# Antibody Fv variants against Haemophilus influenzae urease subunit beta

The target is urease subunit beta from Haemophilus influenzae.

Target sequence: MIPGEYQLAEGDILANVGRKTVKIEVTNSGDRPIQVGSHYHFFETNNALKFDRTLARGMRLNVPSGNAVRFEPGEVKSVELVAFGGNQIIYGFHNQIDGKL

Starting Fv, numbered sequentially along each chain: VH: QVQLVQSGAEVKKPGASVKVSCKAFGYTFTKLYIHWVRQAPGQGLEWVGWISPLSGQTNYAQKFQGRVTMTRDTSISTAYMELSRLRSDDTAVYYCARYNFDTQALDIWGQGTMVTVSS VL: DIQMTQSPSSVSASVGDRVTIACRASESIGDDLNWYQQRPGKAPQLLIYAASNLQSGVPSRFSGSGSGTDFTLTINSLQPEDFATYYCQQVYTYPLTFGGGTKLEIK

The two are predicted to dock like this:
Amino acid sequence: MIPGEYQLAEGDILANVGRKTVKIEVTNSGDRPIQVGSHYHFFETNNALKFDRTLARGMRLNVPSGNAVRFEPGEVKSVELVAFGGNQIIYGFHNQIDGKL
Amino acid sequence: QVQLVQSGAEVKKPGASVKVSCKAFGYTFTKLYIHWVRQAPGQGLEWVGWISPLSGQTNYAQKFQGRVTMTRDTSISTAYMELSRLRSDDTAVYYCARYNFDTQALDIWGQGTMVTVSS
Amino acid sequence: DIQMTQSPSSVSASVGDRVTIACRASESIGDDLNWYQQRPGKAPQLLIYAASNLQSGVPSRFSGSGSGTDFTLTINSLQPEDFATYYCQQVYTYPLTFGGGTKLEIK
Repeated sequence: MIPGEYQLAEGDILANVGRKTVKIEVTNSGDRPIQVGSHYHFFETNNALKFDRTLARGMRLNVPSGNAVRFEPGEVKSVELVAFGGNQIIYGFHNQIDGKL
Repeated sequence: QVQLVQSGAEVKKPGASVKVSCKAFGYTFTKLYIHWVRQAPGQGLEWVGWISPLSGQTNYAQKFQGRVTMTRDTSISTAYMELSRLRSDDTAVYYCARYNFDTQALDIWGQGTMVTVSS
Repeated sequence: DIQMTQSPSSVSASVGDRVTIACRASESIGDDLNWYQQRPGKAPQLLIYAASNLQSGVPSRFSGSGSGTDFTLTINSLQPEDFATYYCQQVYTYPLTFGGGTKLEIK
């Protein structure tokens, strides 16, 4: 997993060049808060989160490792997603991206 | 009665621009993307791109980059697609359609707008 | 980009027949495949989403199957109103792409 999006070295700047990112609008249509961690495959998040899942395939939250985003009931929140780095065939988010995309 | 109603047919000369409108009824316009799909006479369907009415964010098929601009006016629940530097092979029916996030499908379509480009 | 290939390009059949239409993706798309019906002079209408789920209001004689790269739309007991062109569409990744269409003609 590439921690490059939050590193402060010159390599962070160069390592993030060309990585696919996208901003999406997410609505929590449920009646309970939903929290999504930094390494979770966003495509597979709780179905009460309404957003374009085609955009989220192979993507995770672009936040520092170990951080999370919380979606309050009824909230509309814009988040940035980033493609999983490195070898897309390898395993880190096991049930989400295990093997091939 | 959810529906999308598009502006009327247009006839344009090569090099001109066209702007097609798509007005939404019966649902909250800002909640779902509007996609644009075109169909040349006797041909299949070709995806042009989408706009988020909430933020104005867009995503265009590479073929149309630099020539298409999608906008919206949330106060009148209307999306627009403008195509510039028209060529004869842009002659097509242009559809707007609503993208349902639950089904990942275009579940409501406008009636289509014929754009004819001829010299 | 993911290429979607439909076959046949056209088919003639009689009322009451069973018709199958094939759609093949150039790479695996899971079940992220939709089917649309377009009657002459009309906008497309959604029939099936996620490969096999019937859209609300679509008659039960329509069904979809398949996953990965190979998909089938089946119409059981063909009716006169089924005279139309049918398109598959992948929604696995952008750009979204459609198959070339299958024109169904009633004998």

All structures and outcomes described here are computational predictions, and none has been tested experimentally.

## VH S55N + VL Y92L

VH S55N + VL Y92L is predicted to weaken binding greatly relative to the starting design. Originally, VH S55 in CDR-H2 hydrogen-bonds to target E25, while VL Y92 in CDR-L3 lies against target R57 and bonds to it through its backbone. The variant cannot be placed reliably on the target, so its new contacts are unknown and neither edit can be singled out.

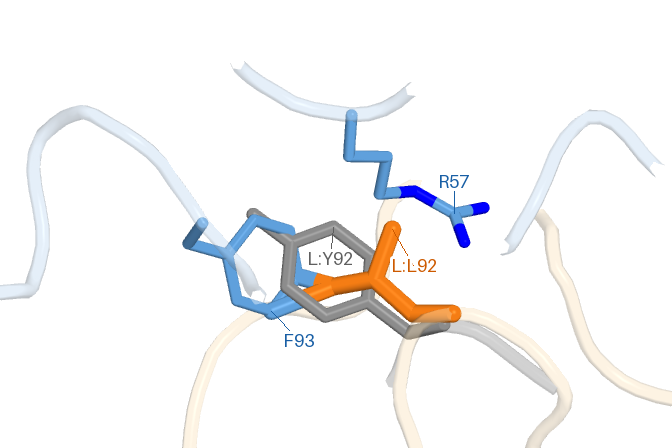
VL Y92L with target R57 and F93, the earlier binder overlaid on the new pose, showing the old side chain in gray, the new one in orange and target residues in blue. Dashes in these pictures mark polar contacts in a single prediction; the discussion ignores those that don't recur across predictions.

## VH F101L + VL Y94K + VL L96N

This combination gives a large predicted loss. In the starting design, VH F101 in CDR-H3 covers target K50, F51 and D52. VL Y94 hydrogen-bonds to target D52 and rests against D52, T54 and L55, whereas VL L96 only grazes target T54. Removing both aromatic rings plausibly strips away useful packing, but the modelled pose is too uncertain to confirm this.

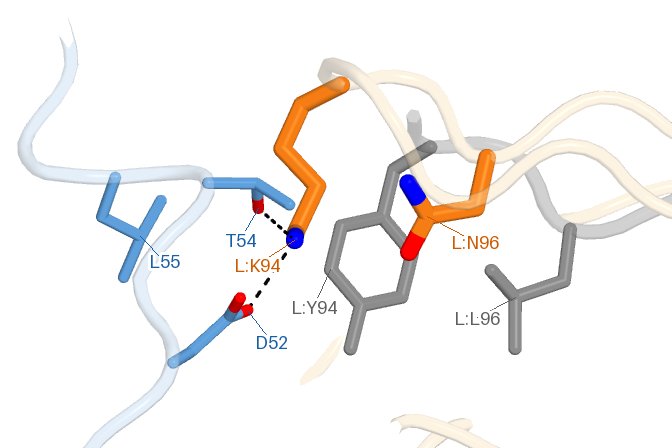
VL Y94K and VL L96N with target D52, T54 and L55.

## VH Y99N + VH F101V + VL Y92E

Computed binding goes down sharply with these edits. They remove the VH Y99 side chain that hydrogen-bonds to target T54, the VH F101 ring over target K50 to D52, and the VL Y92 ring beside target R57. The smaller replacements may leave this surface poorly filled, although no dependable pose emerges.

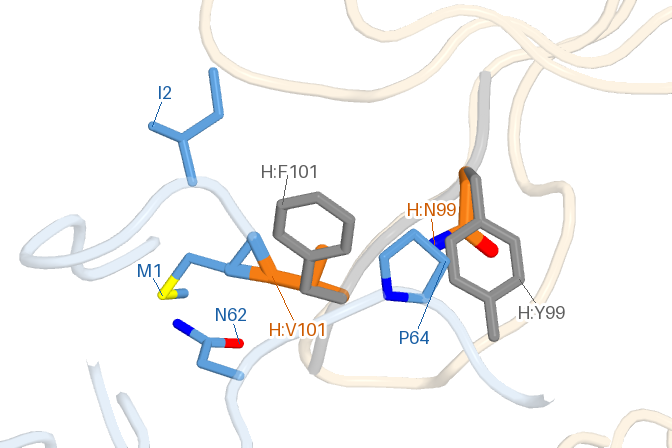
VH F101V and VH Y99N with target M1, I2, N62 and P64, the earlier binder overlaid on the new pose.

## VH Q104T + VL V91T + VL Y92E

This variant is computed to be unfavorable. VH T104 trades the glutamine's hydrogen bond to target T54 for one to R57 and contact with R53. VL T91 keeps its backbone bond to target T54 and adds bonds to T54 and R57. VL E92 forms a salt bridge with target R57 in place of the tyrosine's packing and backbone bond.

Elsewhere, packing is lost between VH L54 and target E25 and between VH D102 and target K50. The added polar contacts apparently fail to repay what is given up.

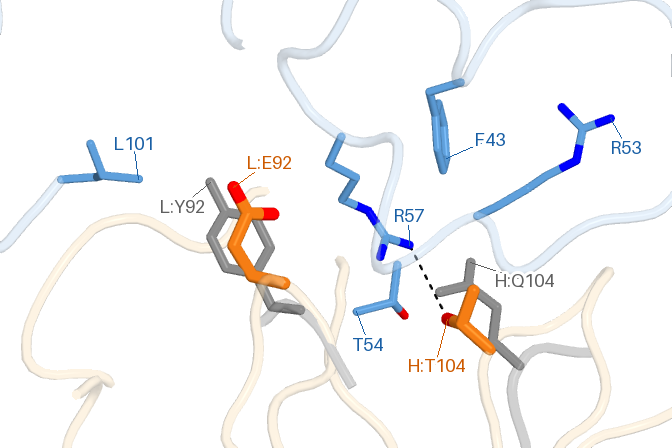
VH Q104T and VL Y92E with target F43, R53, T54, R57 and L101.

## VH Q57D + VH Q104G

VH Q57D + VH Q104G brings a large predicted loss. The original glutamines both make hydrogen bonds, VH Q57 to the backbone of target K23 and VH Q104 to target T54. Aspartate is shorter and lacks the amide donor, and glycine has no side chain. Both bonds may therefore be lost, but the new arrangement is unresolved.

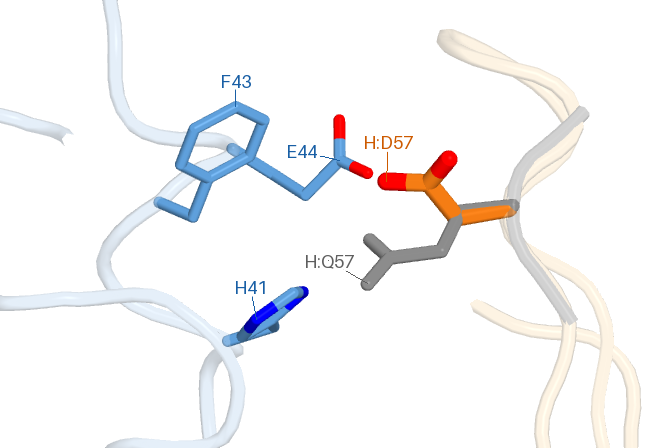
VH Q57D with target H41, F43 and E44, the earlier binder overlaid on the new pose.

## VH S52A

VH S52A is predicted to weaken binding. The CDR-H2 serine hydrogen-bonds to target E25, which alanine only brushes. The pose shifts, adding a backbone bond from VH S55 to target E25 and bonds from VH D102 and Q104 to target H94. In this background, these seem not to make up for the missing hydroxyl.

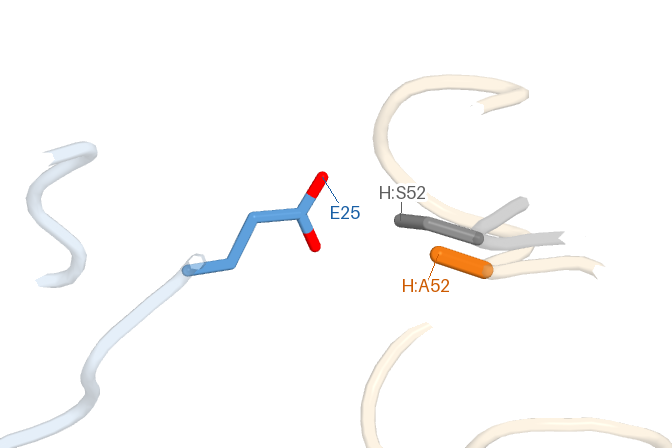
VH S52A with target E25.

## VH Y99R + VL Y92D

Computed binding is essentially unchanged by this pair, so the starting design remains the best design so far. VH R99 retains the hydrogen bond to target T54 and adds a salt bridge with D52. VL D92 stays against target R57, now in a salt bridge, and its backbone bonds to target N95 instead.

As the pose moves, VH Y33 bonds to target E25 and VH W50 and Q57 reach target I97, but VH Q104 loses its bond to target T54. Gains and losses may cancel.

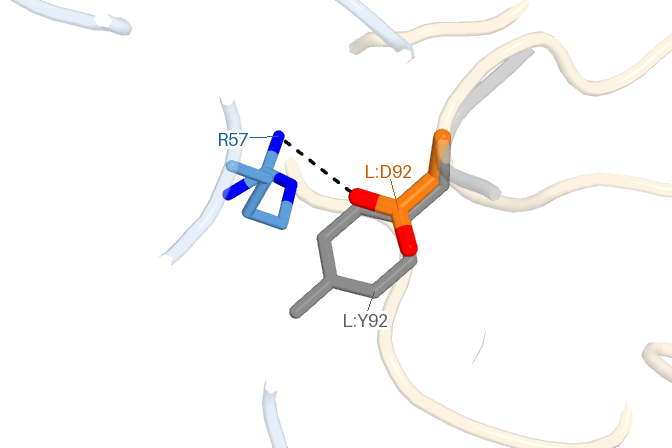
VL Y92D with target R57, the earlier binder overlaid on the new pose.

## VH W50E + VL V91T + VL Y92D

These edits are computed to be strongly unfavorable. In the starting design, VH W50 rests on target L55, and the backbones of VL V91 and Y92 bond to target T54 and R57, respectively. A charged glutamate is probably a poor partner for that leucine, but the variant's pose is unreliable and the cause remains uncertain.

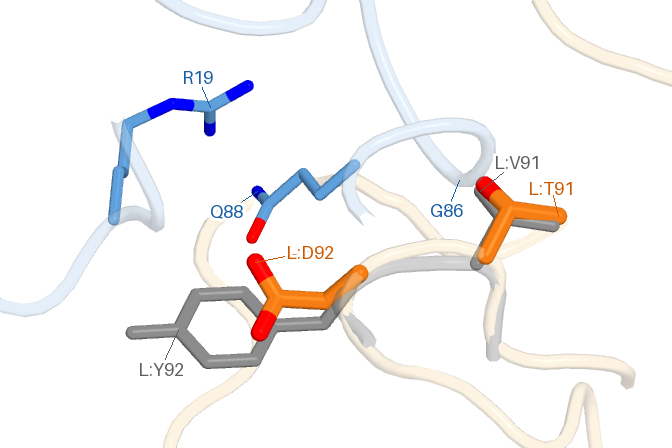
VL Y92D and VL V91T with target R19, G86 and Q88, the earlier binder overlaid on the new pose.

## VH Y99K + VL D32E

VH Y99K + VL D32E is predicted to strengthen binding and becomes the best design so far. VH K99 preserves the hydrogen bond to target T54 and also lies along D52, forming a salt bridge that tyrosine cannot. In CDR-L1, the longer VL E32 keeps the salt bridge with target R57 and reaches F43.

The pose shifts, and VH Q104 exchanges its bond to target T54 for bonds to the backbone of F51 and R53, along with packing against R53. Pairing a cation with target D52 is a plausible source of the gain, though this variant does not separate the edits.

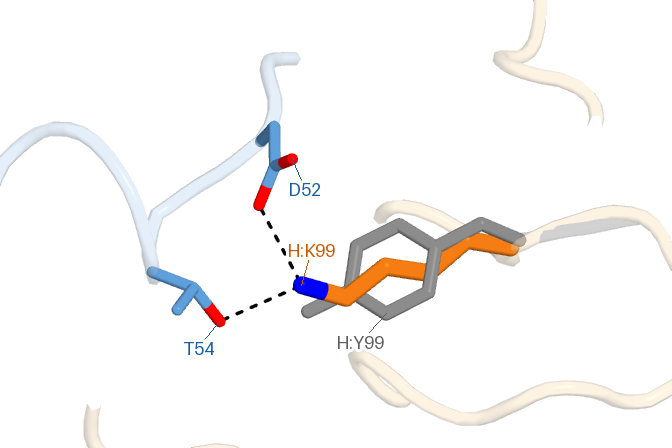
VH Y99K with target D52 and T54, the earlier binder overlaid on the new pose.

## VH I34M + VH S52A + VH T103V

This variant gives a slight predicted gain, and all three edits are carried forward. VH positions 34 and 103 make no consistent target contact before or after. VH A52 again gives up the serine's bond to target E25, but in the shifted pose VH Y33 bonds to the backbone of E25 and the VH S55 backbone also engages that residue. Since VH S52A alone is unfavorable in the starting design, the accompanying or earlier edits may offset its cost.

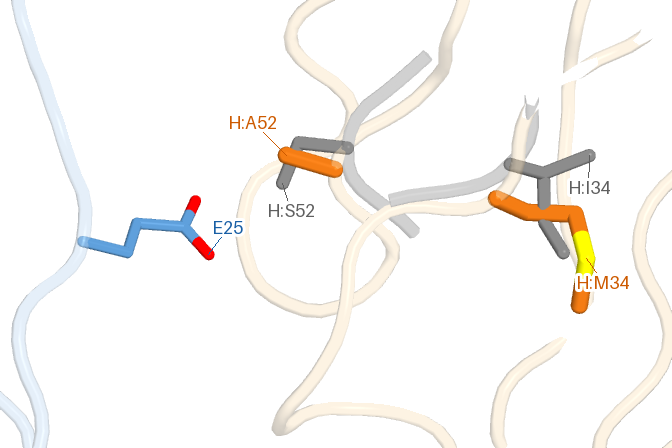
VH S52A and VH I34M with target E25.

## VH K99R

With VH K99R, computed binding goes up slightly, making this the best design so far. Arginine keeps lysine's packing and salt bridge with target D52 and its hydrogen bond to T54. The unchanged contacts do not explain the gain, though the broader guanidinium group may serve both partners with better geometry.

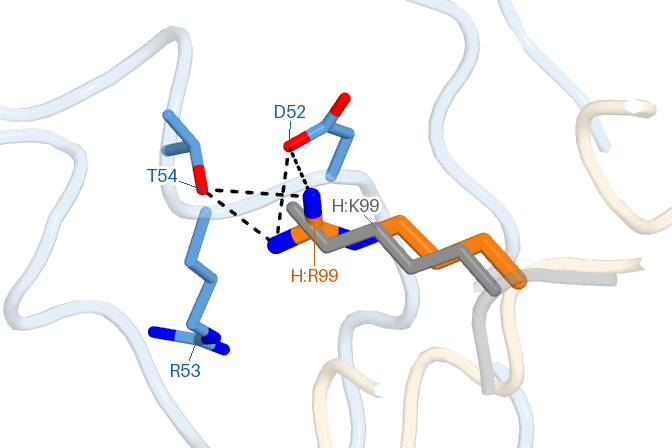
VH K99R with target D52, R53 and T54.

## VH L54H + VH S55N + VH F101L

Together, these edits are predicted to weaken binding. VH H54 stays against target E25 and adds a hydrogen bond, but VH N55 loses the serine's bonds to that residue. VH L101 covers target K50 and F51 without reaching D52. VH Y33 also lets go of target E25, and VH Q57 loses its bond to K23. New packing on target F93 and L101 apparently does not compensate.

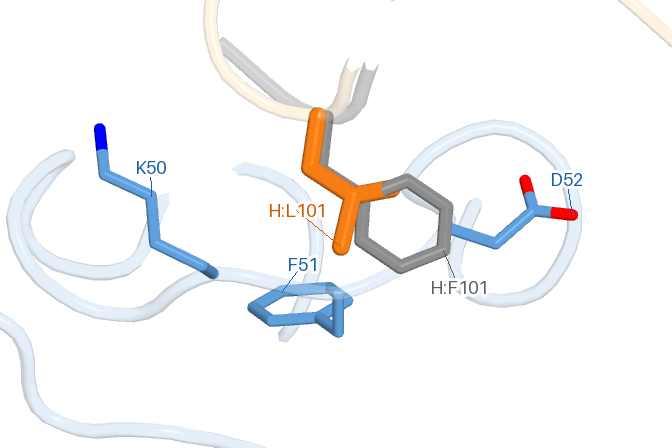
VH F101L with target K50, F51 and D52, the earlier binder overlaid on the new pose.

## VL E32Y

VL E32Y produces a large predicted loss. Tyrosine still touches target F43 but cannot form the salt bridge with R57. Although VL T93 gains a hydrogen bond to target R57, VH Y33 and S55 lose contacts with E25. The negative charge likely helps hold the whole interface in place.

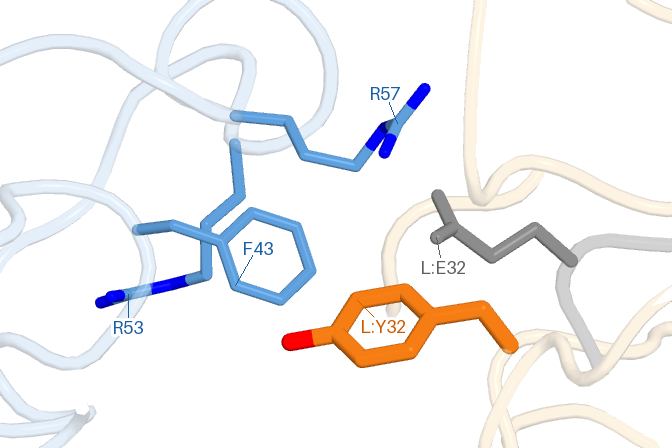
VL E32Y with target F43, R53 and R57.

## VL E32D

VL E32D leaves computed binding about level, and glutamate is retained. The shorter aspartate keeps the salt bridge with target R57 but no longer reaches F43, while VH N59, Q62 and Q65 pick up contacts elsewhere. Charge thus appears to matter more than length here, which suggests that VH Y99K supplies most of the gain from VH Y99K + VL D32E.

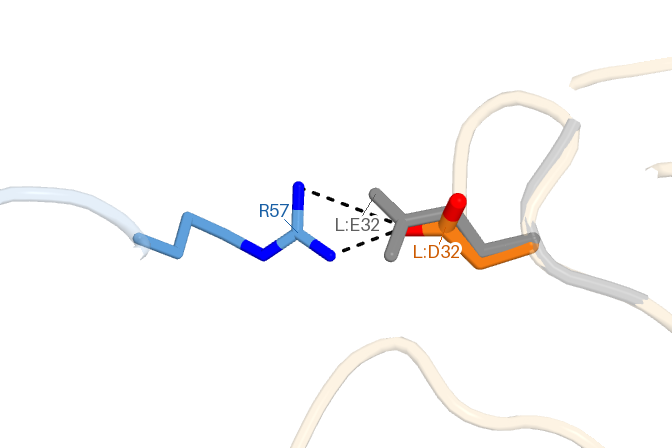
VL E32D with target R57, the earlier binder overlaid on the new pose.

## VH I34M + VH S52A + VH Y99R + VH T103V + VL D32E

The best design overall carries these five edits and is predicted, with a confidently modelled interface, to bind far more strongly than the start.

Final Fv: VH: QVQLVQSGAEVKKPGASVKVSCKAFGYTFTKLYMHWVRQAPGQGLEWVGWIAPLSGQTNYAQKFQGRVTMTRDTSISTAYMELSRLRSDDTAVYYCARRNFDVQALDIWGQGTMVTVSS VL: DIQMTQSPSSVSASVGDRVTIACRASESIGDELNWYQQRPGKAPQLLIYAASNLQSGVPSRFSGSGSGTDFTLTINSLQPEDFATYYCQQVYTYPLTFGGGTKLEIK

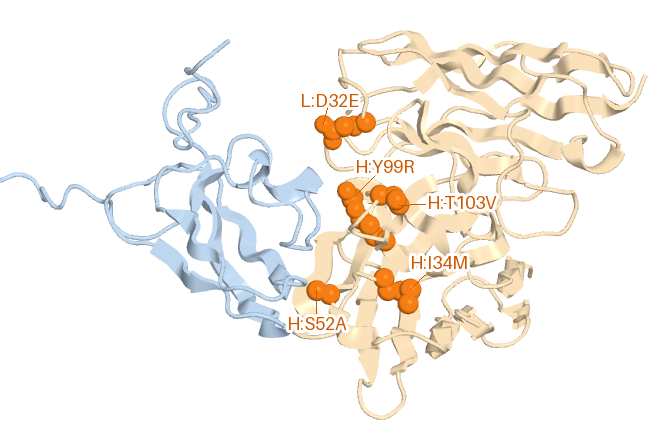
The final complex, with the target in pale blue, the binder in pale orange and side chains that differ from the start as orange spheres.

The predictions favor complementary charges along target K50 to R57: arginine or lysine at VH 99 for D52 and T54, and either acidic residue at VL 32 for R57. The final design also keeps VH D102 paired with target K50. Aromatic side chains surround these pairs, with VH F101 over target K50 to D52, VH W50 and VL Y94 on L55, and VL Y92 on R57. VH Y33, S55 and Q57 supply hydrogen bonds to the target strand bearing K23 and E25, and VH Q104 to the backbone of F51 and R53.

The clearest thing to avoid is replacing the acid at VL 32 with tyrosine. The predictions also disfavor variants that shrink VH F101 or Q104, put charges at VH W50 or VL Y94, or include VH S55N, although each of these is tested only alongside other edits.